The target is a HAD family hydrolase from Flavobacteriaceae.

Target sequence: MKTILVDAWNTFITESGIDPEIMALLDRFPNPKIIVTNANEEEQAAFGMVNLPYPLYSMSHHPDKTDPYYFECLLKAYELKAEDTVYFEHNADAVASAAAVGIKTHWYDKDLRDHKKLQEFLERSM

Starting nanobody (VHH), numbered sequentially along the chain: DVQLVESGGGLVQPGGSLRLSCAASESIAGVNALAWYRQGPGEQRELVAVITRKGYIYYADSVKGRFTISRDNAKNMVYLLMSNLRPEDTAVYYCNRDTDAPWGQGTQVTVSS

Predicted complex (target, then binder):
């Protein structure tokens, strides 16, 4: 069963809180979910990344998701293989970073917020 | 703020090649990621290719093996070399530095006989 990595700020959570359509969509999948962020603990509190429904992974900027090492460490920490992991993310450099370690990744347009495209990605990647 | 202007689009036959250019108003050497996106008729915008400052490259599955992204930091240019073009590659192509930057006008690529 594949694990779904979920980008935090500007994707799963915004100033308006957790995106209810993304939450509802993810809840339709029995797959494990991990929220991924650059934010350290202070920033997590400031951005409202508290009491989230899924585990949160951060390296507190050491490094940021722009470095493939972030994803290498994440895979090791959760004992995951890249081929058993999928990801959606709004930031193009993090998309490239995750893809460099072999994680199948969907670019999520944070302004358009196309949940039909996201659903199609998740369905075909399982 | 770095401004990015797309050019090099045009009409091309299936199987042809085209090189898109993205000219930056300022140095791109410090820009973490530069990317090409496209929006086809009646379609939503999709990410096509990314090149990061550290040299990591991403391609969408639909273009992998046919398109090549590159950056020339000395000339403040980003390129997309498109080969073996197909009608489904018909789109307005956009260059952008990240998802927070405003979109430019784009450059139209039309693949038709």
């Amino acid at each position: 069963m594949k694990t779904i990595l979920v980008d935090a700020w500007n994707t799963f959570i915004t100033e308006s809180g957790i995106d209810p359509e993304i939450m509802a969509l993810l809840d339709r999948f029995p797959n494990p979910k991990i929220i991924v962020t650059n934010a350290n603990e202070e920033e997590q509190a400031a951005f409202g990344m508290v009491n989230l429904p899924y585990p949160l992974y951060s390296m507190s900027h050491h490094p940021d998701k722009t470095d493939p090492y972030y994803f290498e460490c994440l895979l090791k920490a959760y004992e995951l293989k890249a081929e058993d992991t999928v990801y959606f993310e709004h930031n193009a450099d993090a998309v490239a970073s995750a893809a460099a370690v072999g994680i199948k990744t969907h670019w999520y347009d944070k302004d358009l917020r196309d949940h039909k495209k996201l659903q199609e990605f998740l369905e075909r990647s399982m | 703020d770095v401004q990015l202007v797309e050019s090099g689009g045009g009409l091309v036959q299936p199987g042809g090649s085209l090189r898109l250019s993205c000219a930056a108003s300022e140095s791109i050497a410090g820009v973490n990621a530069l990317a090409w996106y496209r929006q086809g008729p009646g379609e939503q915008r999709e990410l096509v290719a990314v090149i990061t400052r550290k040299g990591y490259i991403y391609y969408a599955d639909s273009v992998k093996g046919r398109f090549t992204i590159s950056r020339d930091n000395a000339k403040n240019m980003v390129y997309l070399l498109m080969s073996n073009l197909r009608p489904e590659d018909t789109a307005v192509y956009y260059c952008n530095r990240d998802t927070d930057a405003p979109w430019g006008q784009g450059t139209q690529v039309t693949v038709s006989s």

All structures and effects on binding described here are computed predictions, not measurements.

## Design 1

The first mutations are Tyr56→Asn/Thr99→Ser, and predicted binding worsens relative to the starting nanobody, which remains the reference. There, Tyr56 in CDR2 rests on target Pro68, and Thr99 in CDR3 lies against target His90 and Trp107. Both replacements remove nonpolar surface, which may loosen the packing, but the variant cannot be placed reliably on the target.

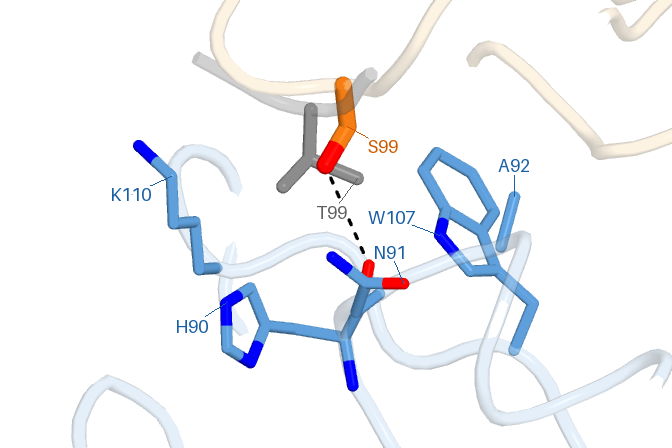
Thr99→Ser near target His90, Asn91 and Trp107, with the old side chain gray, the new one orange and target residues blue. Here and below, any dashes link polar atoms that lie close in one sampled model; some don't hold up in repeat predictions, and the text doesn't count them.

## Design 2

The predicted effect of Asn32→Asp/Tyr56→Asn is to reduce binding. Asn32 in CDR1 only grazes target Asp93, but an aspartate here could bring two negative charges together. The ring that covers target Pro68 is also removed again. With no dependable model of this complex, either explanation remains an inference.

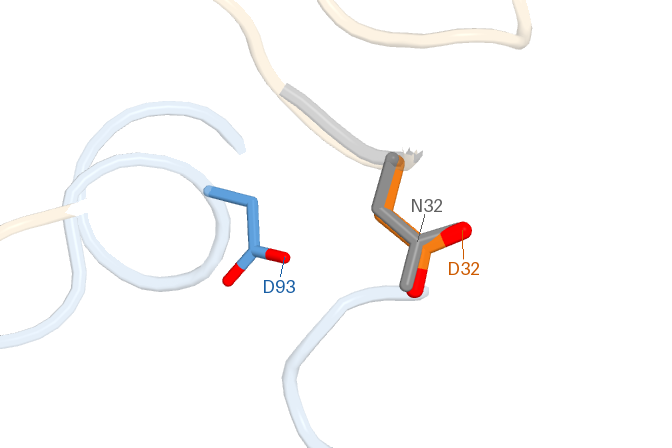
Asn32→Asp beside target Asp93, with the variant laid onto the reference pose.

## Design 3

The binder bearing Ala33→His/Thr99→His is predicted to engage the target less tightly than the reference does. Ala33 in CDR1 sits against target Asp93, and Thr99 against target His90 and Trp107. Imidazole rings may be too bulky for these places, although the new contacts are too uncertain to read.

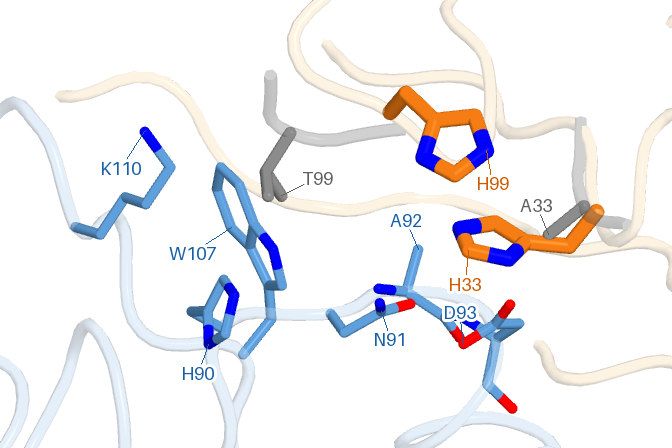
Ala33→His/Thr99→His laid onto the reference pose, near target His90, Asp93 and Trp107.

## Design 4

Consider Thr99→Gln/Asp100→Tyr, which is expected to worsen binding. In the reference, Asp100 in CDR3 forms a salt bridge with target Lys110. Tyrosine cannot supply that charge, and glutamine needs more room than threonine beside target His90 and Trp107. The added bulk may matter, but no trustworthy arrangement of the complex emerges.

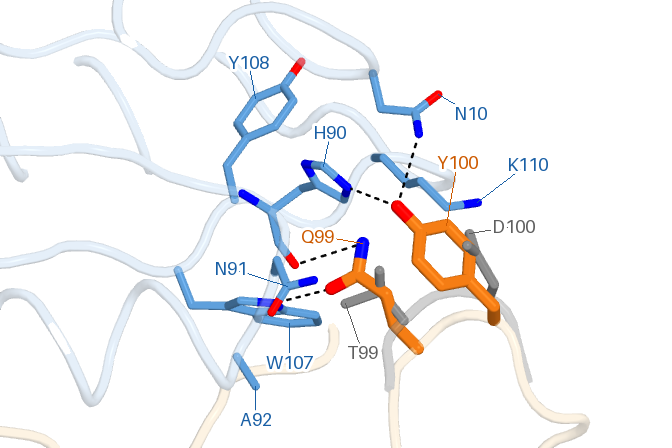
Thr99→Gln/Asp100→Tyr with target His90, Trp107 and Lys110.

## Design 5

With Arg53→Lys/Lys54→Arg, predicted binding improves. Position 53 in CDR2 makes no lasting contact with either side chain. Lys54 forms a salt bridge with target Asp67, and Arg54 keeps it while also packing against that residue. The broad guanidinium group is a plausible source of the gain, though the two mutations are not tested apart. Elsewhere, binder Asp98 now lies near the like charge of target Asp93. This design becomes the reference.

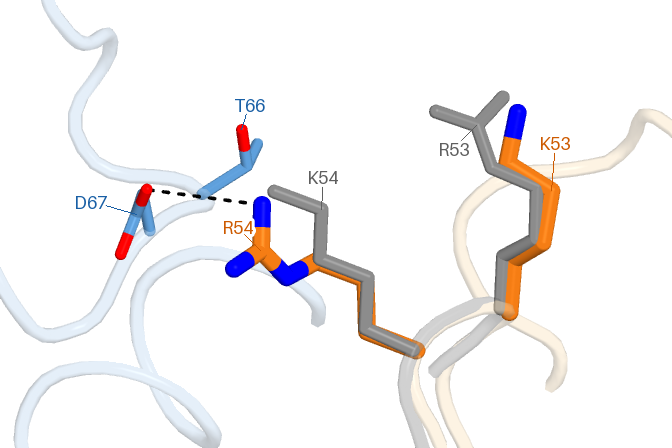
Arg53→Lys/Lys54→Arg with target Thr66 and Asp67.

## Design 6

What Asn32→His/Tyr56→Ile does to predicted binding is improve it greatly. His32, like the asparagine before it, only brushes target Asp93. Ile56 keeps the contact with target Pro68 and adds target Ala96, suggesting that a compact, branched side chain suits this nonpolar helical surface. Binder Arg54 also gains a hydrogen bond to the backbone of target Thr66. Both mutations pass into the new reference.

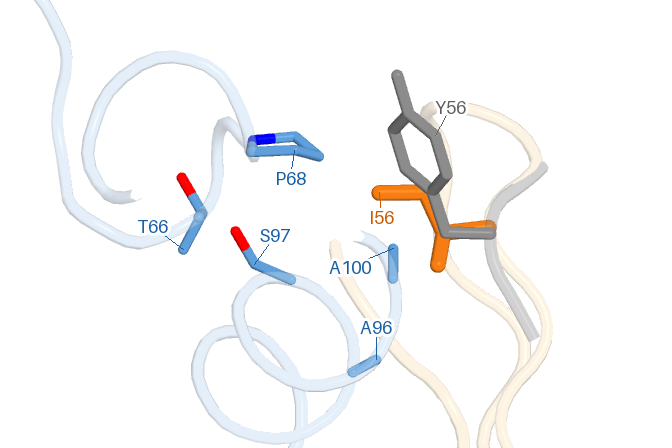
Tyr56→Ile among target Pro68, Ala96 and Ala100.

## Design 7

Carrying Ile56→Tyr/Tyr58→Phe, the binder is modelled to hold the target far less tightly. The restored Tyr56 touches target Pro68 and Ala100 but misses Ala96. Phe58 in CDR2 covers target Val95, Ala96 and Ala99 just as Tyr58 does. Binder Arg54 loses its hydrogen bond to target Thr66, and binder Glu43 and Gln44 lose contact with target Lys117. These scattered losses suggest a shift in how the binder sits, to which either mutation could contribute.

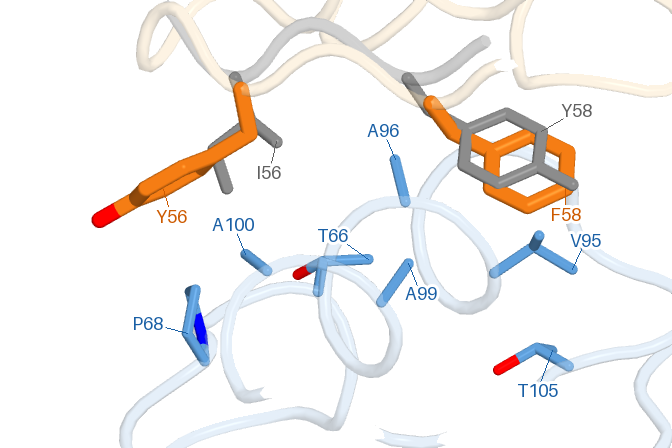
Ile56→Tyr/Tyr58→Phe with target Pro68, Val95, Ala96, Ala99 and Ala100.

## Design 8

Take Ala33→Glu/Tyr58→Arg, which sharply worsens computed binding. The variant has no reliable placement, so only the old contacts offer clues. Glutamate would put a negative charge against target Asp93, and arginine would replace an aromatic ring with a charged group over the nonpolar target residues Val95, Ala96 and Ala99.

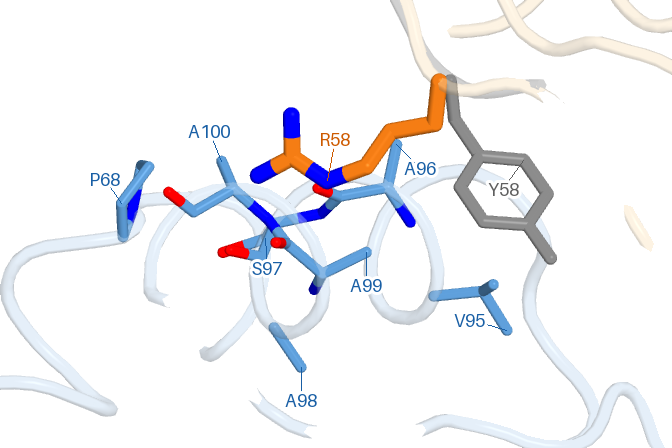
Tyr58→Arg laid onto the reference pose, by target Val95, Ala96 and Ala99.

## Design 9

For Val50→Leu/Arg54→Ile, the predicted consequence is much weaker binding. Val50 in CDR2 fits against target Ala92 and Ala96, where leucine may be too long. Isoleucine can reproduce neither the salt bridge from Arg54 to target Asp67 nor its hydrogen bond to target Thr66. The bound geometry is unresolved, so the two costs cannot be separated.

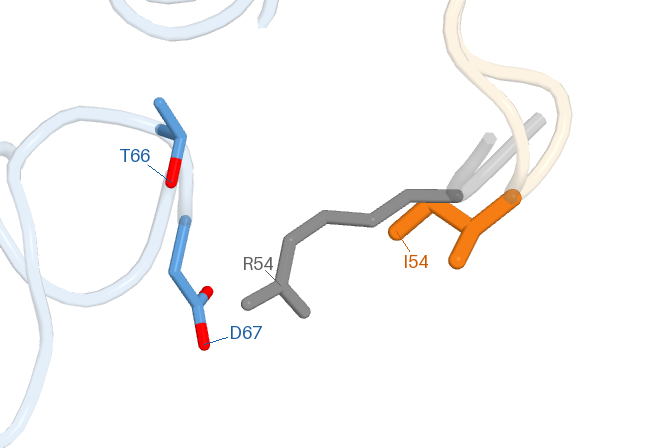
Arg54→Ile laid onto the reference pose, next to target Thr66 and Asp67.

## Design 10

The computed effect of His32→Gly/Asp100→Ser is to improve binding. Gly32 remains in marginal contact with target Asp93. Ser100 replaces the salt bridge to target Lys110 with a hydrogen bond, so a charge here appears dispensable. Binder Trp103 gains a hydrogen bond to target Asp111 and binder Asp98 settles against target Asp93, while the salt bridge from binder Glu43 to target Lys117 is lost. A better seated CDR3 may explain the net gain. Both mutations join the reference.

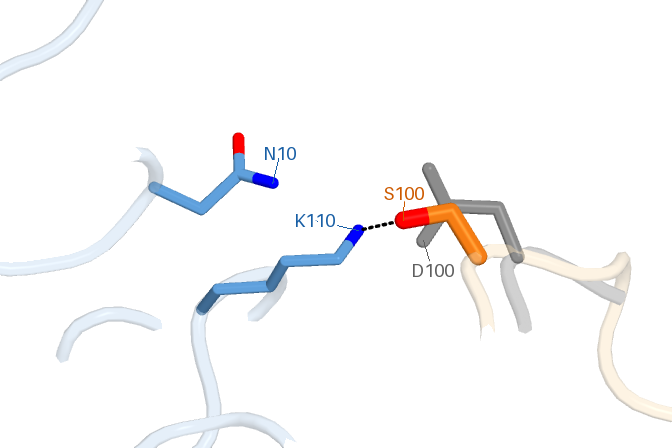
Asp100→Ser with target Asn10 and Lys110.

## Design 11

The binder with Val50→Tyr/Tyr58→Phe is expected to engage the target far less tightly than the reference. Tyrosine probably overfills the space that Val50 occupies against target Ala92 and Ala96. Phe58 retains a ring for target Val95, Ala96 and Ala99, but the cost of losing the hydroxyl is unknown. No convincing pose is found.

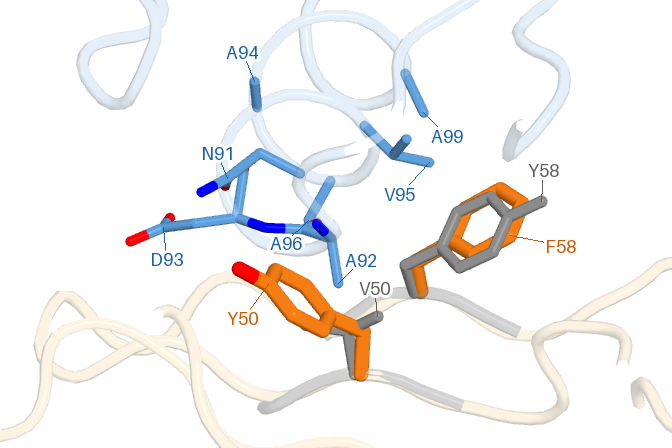
Val50→Tyr/Tyr58→Phe laid onto the reference pose, with target Ala92, Val95, Ala96 and Ala99.

## Design 12

Consider Thr99→Pro/Ser100→Asp, which greatly weakens predicted binding. In the reference, Thr99 now only skims target Asn91, and Ser100 hydrogen-bonds to target Lys110. The variant docks differently: Pro99 meets target Ala39, Glu43 and Phe47, while Asp100 forms a salt bridge with target Lys65, hydrogen-bonds to target Asn38 and approaches the like charge of target Asp7. Proline restricts the backbone and may disfavor the CDR3 shape that fits the original site.

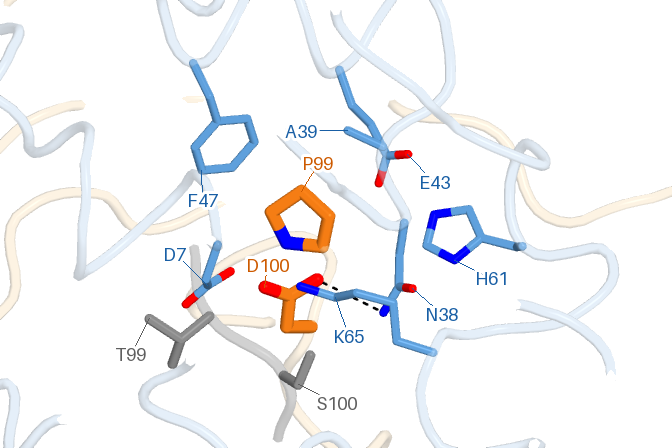
Thr99→Pro/Ser100→Asp with the old binder laid onto the new pose, near target Asp7, Asn38, Phe47 and Lys65.

## Design 13

The mutations here are Ala33→Leu/Asp98→Glu, and modelled binding falls steeply. Leu33 reaches target Ala92 as well as Asp93, whereas Glu98 gives up the contacts of Asp98 with target Asn91 and Asp93. Binder Thr52 now touches target Asp93, but binder Val50 loses target Ala92 and binder Arg54 loses target Thr66. Leucine may act as a wedge, gaining its own contact at the expense of CDR2.

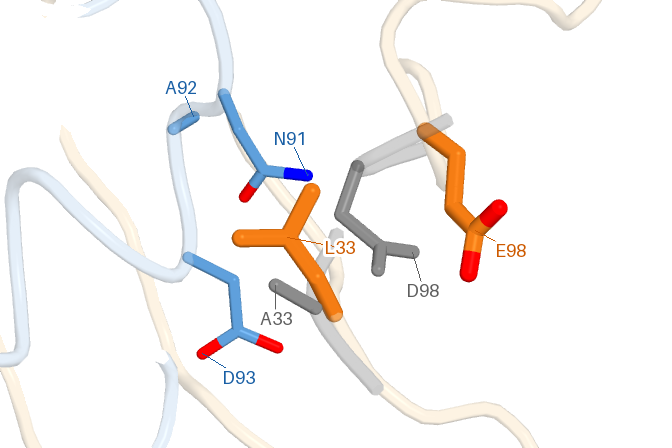
Ala33→Leu/Asp98→Glu with target Asn91, Ala92 and Asp93.

## Design 14

What Asp98→Gln/Thr99→Ser does to predicted binding is strengthen it. Gln98 makes no persistent contact, but it removes a negative charge near target Asp93. Ser99 lies against target Asn91, which threonine scarcely reaches, and hydrogen-bonds to the backbone of target Ala92. Binder Ser100 exchanges its hydrogen bond to target Lys110 for packing, and the backbone of binder Ala101 gains a hydrogen bond to target Asp111.

Reduced repulsion and a closer loop fit may both contribute. Ser99 also occurs in the weaker design 1, so its value may depend on its neighbors, or be masked there by Asn56. This design becomes the reference.

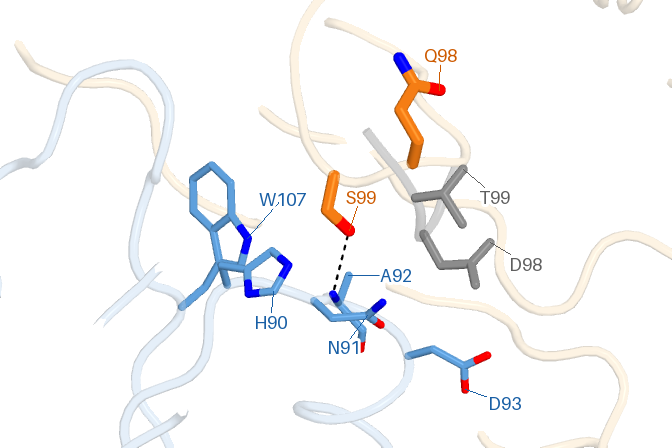
Asp98→Gln/Thr99→Ser with target Asn91, Ala92 and Asp93.

## Design 15

The binder bearing Ala33→Thr/Ser100→Asp is predicted to bind far less tightly. Thr33 adds a hydrogen bond to target Asp93, but Asp100 hardly reaches target Lys110, and the earlier salt bridge does not return. Binder Thr52 and Gln98 gain contacts with target Asp93 and Asn91, respectively. However, binder Ser99 loses its hold on target Asn91 and Ala92, and binder Arg45 leaves target Trp107. The new contacts apparently fail to repay those they displace.

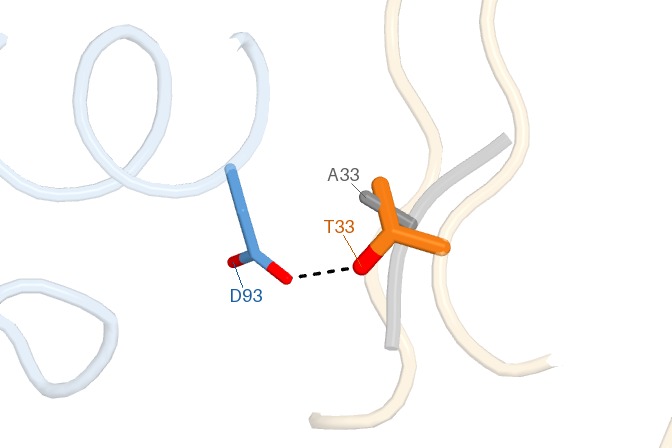
Ala33→Thr beside target Asp93.

## Design 16

Take Ala33→Asn/Ile56→Tyr, which makes computed binding much worse. Asn33 keeps the packing against target Asp93 and adds hydrogen bonds to it. Tyr56 retains target Pro68 but loses Ala96, and, as in design 7, binder Arg54 loses its hydrogen bond to target Thr66. Binder Ser99 also stops packing against target Asn91. Again, extra hydrogen bonding at position 33 seems unable to offset a poorer fit elsewhere.

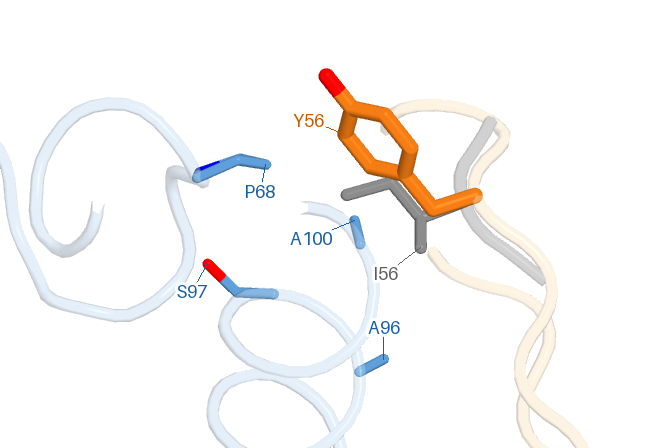
Ile56→Tyr with target Pro68, Ala96 and Ala100.

## The resulting binder

The best design is design 14, predicted to bind far better than the starting nanobody, with a confidently modelled interface. It carries Asn32→Gly/Arg53→Lys/Lys54→Arg/Tyr56→Ile/Asp98→Gln/Thr99→Ser/Asp100→Ser.

Final sequence: DVQLVESGGGLVQPGGSLRLSCAASESIAGVGALAWYRQGPGEQRELVAVITKRGIIYYADSVKGRFTISRDNAKNMVYLLMSNLRPEDTAVYYCNRQSSAPWGQGTQVTVSS

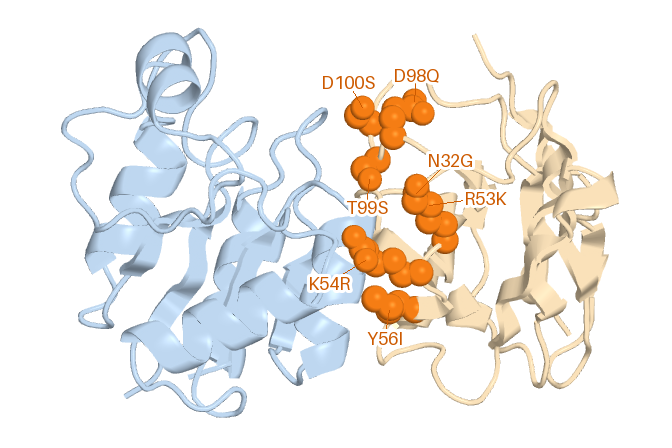
The final complex, with the target pale blue, the binder pale orange and side chains that differ from the start as orange spheres.

The predictions favor a closely fitted nonpolar center. Binder Val50, Ile56 and Tyr58 cover the helical surface formed by target Pro68, Ala92, Val95, Ala96 and Ala99, while the unvaried framework residues Tyr37, Arg45, Leu47 and Trp103 gather around target Trp107. Around this center, the target's acidic loops are met by positive charges and hydrogen bonds: binder Arg54 pairs with target Asp67, binder Arg45 with target Asp109, and binder Gln44 with target Asp114. In CDR3, the favored combination is a neutral residue at 98 and small polar serines at 99 and 100.

The predictions disfavor negative charge near target Asp93, larger side chains at binder position 50, tyrosine in place of Ile56, and bulky residues or proline at 99. Every design that replaces binder Ala33, Arg54 or Tyr58 also fares worse. Because the mutations come in pairs, these preferences are inferences, but together they favor compact side chains that preserve the surrounding contacts over larger ones that add a contact of their own.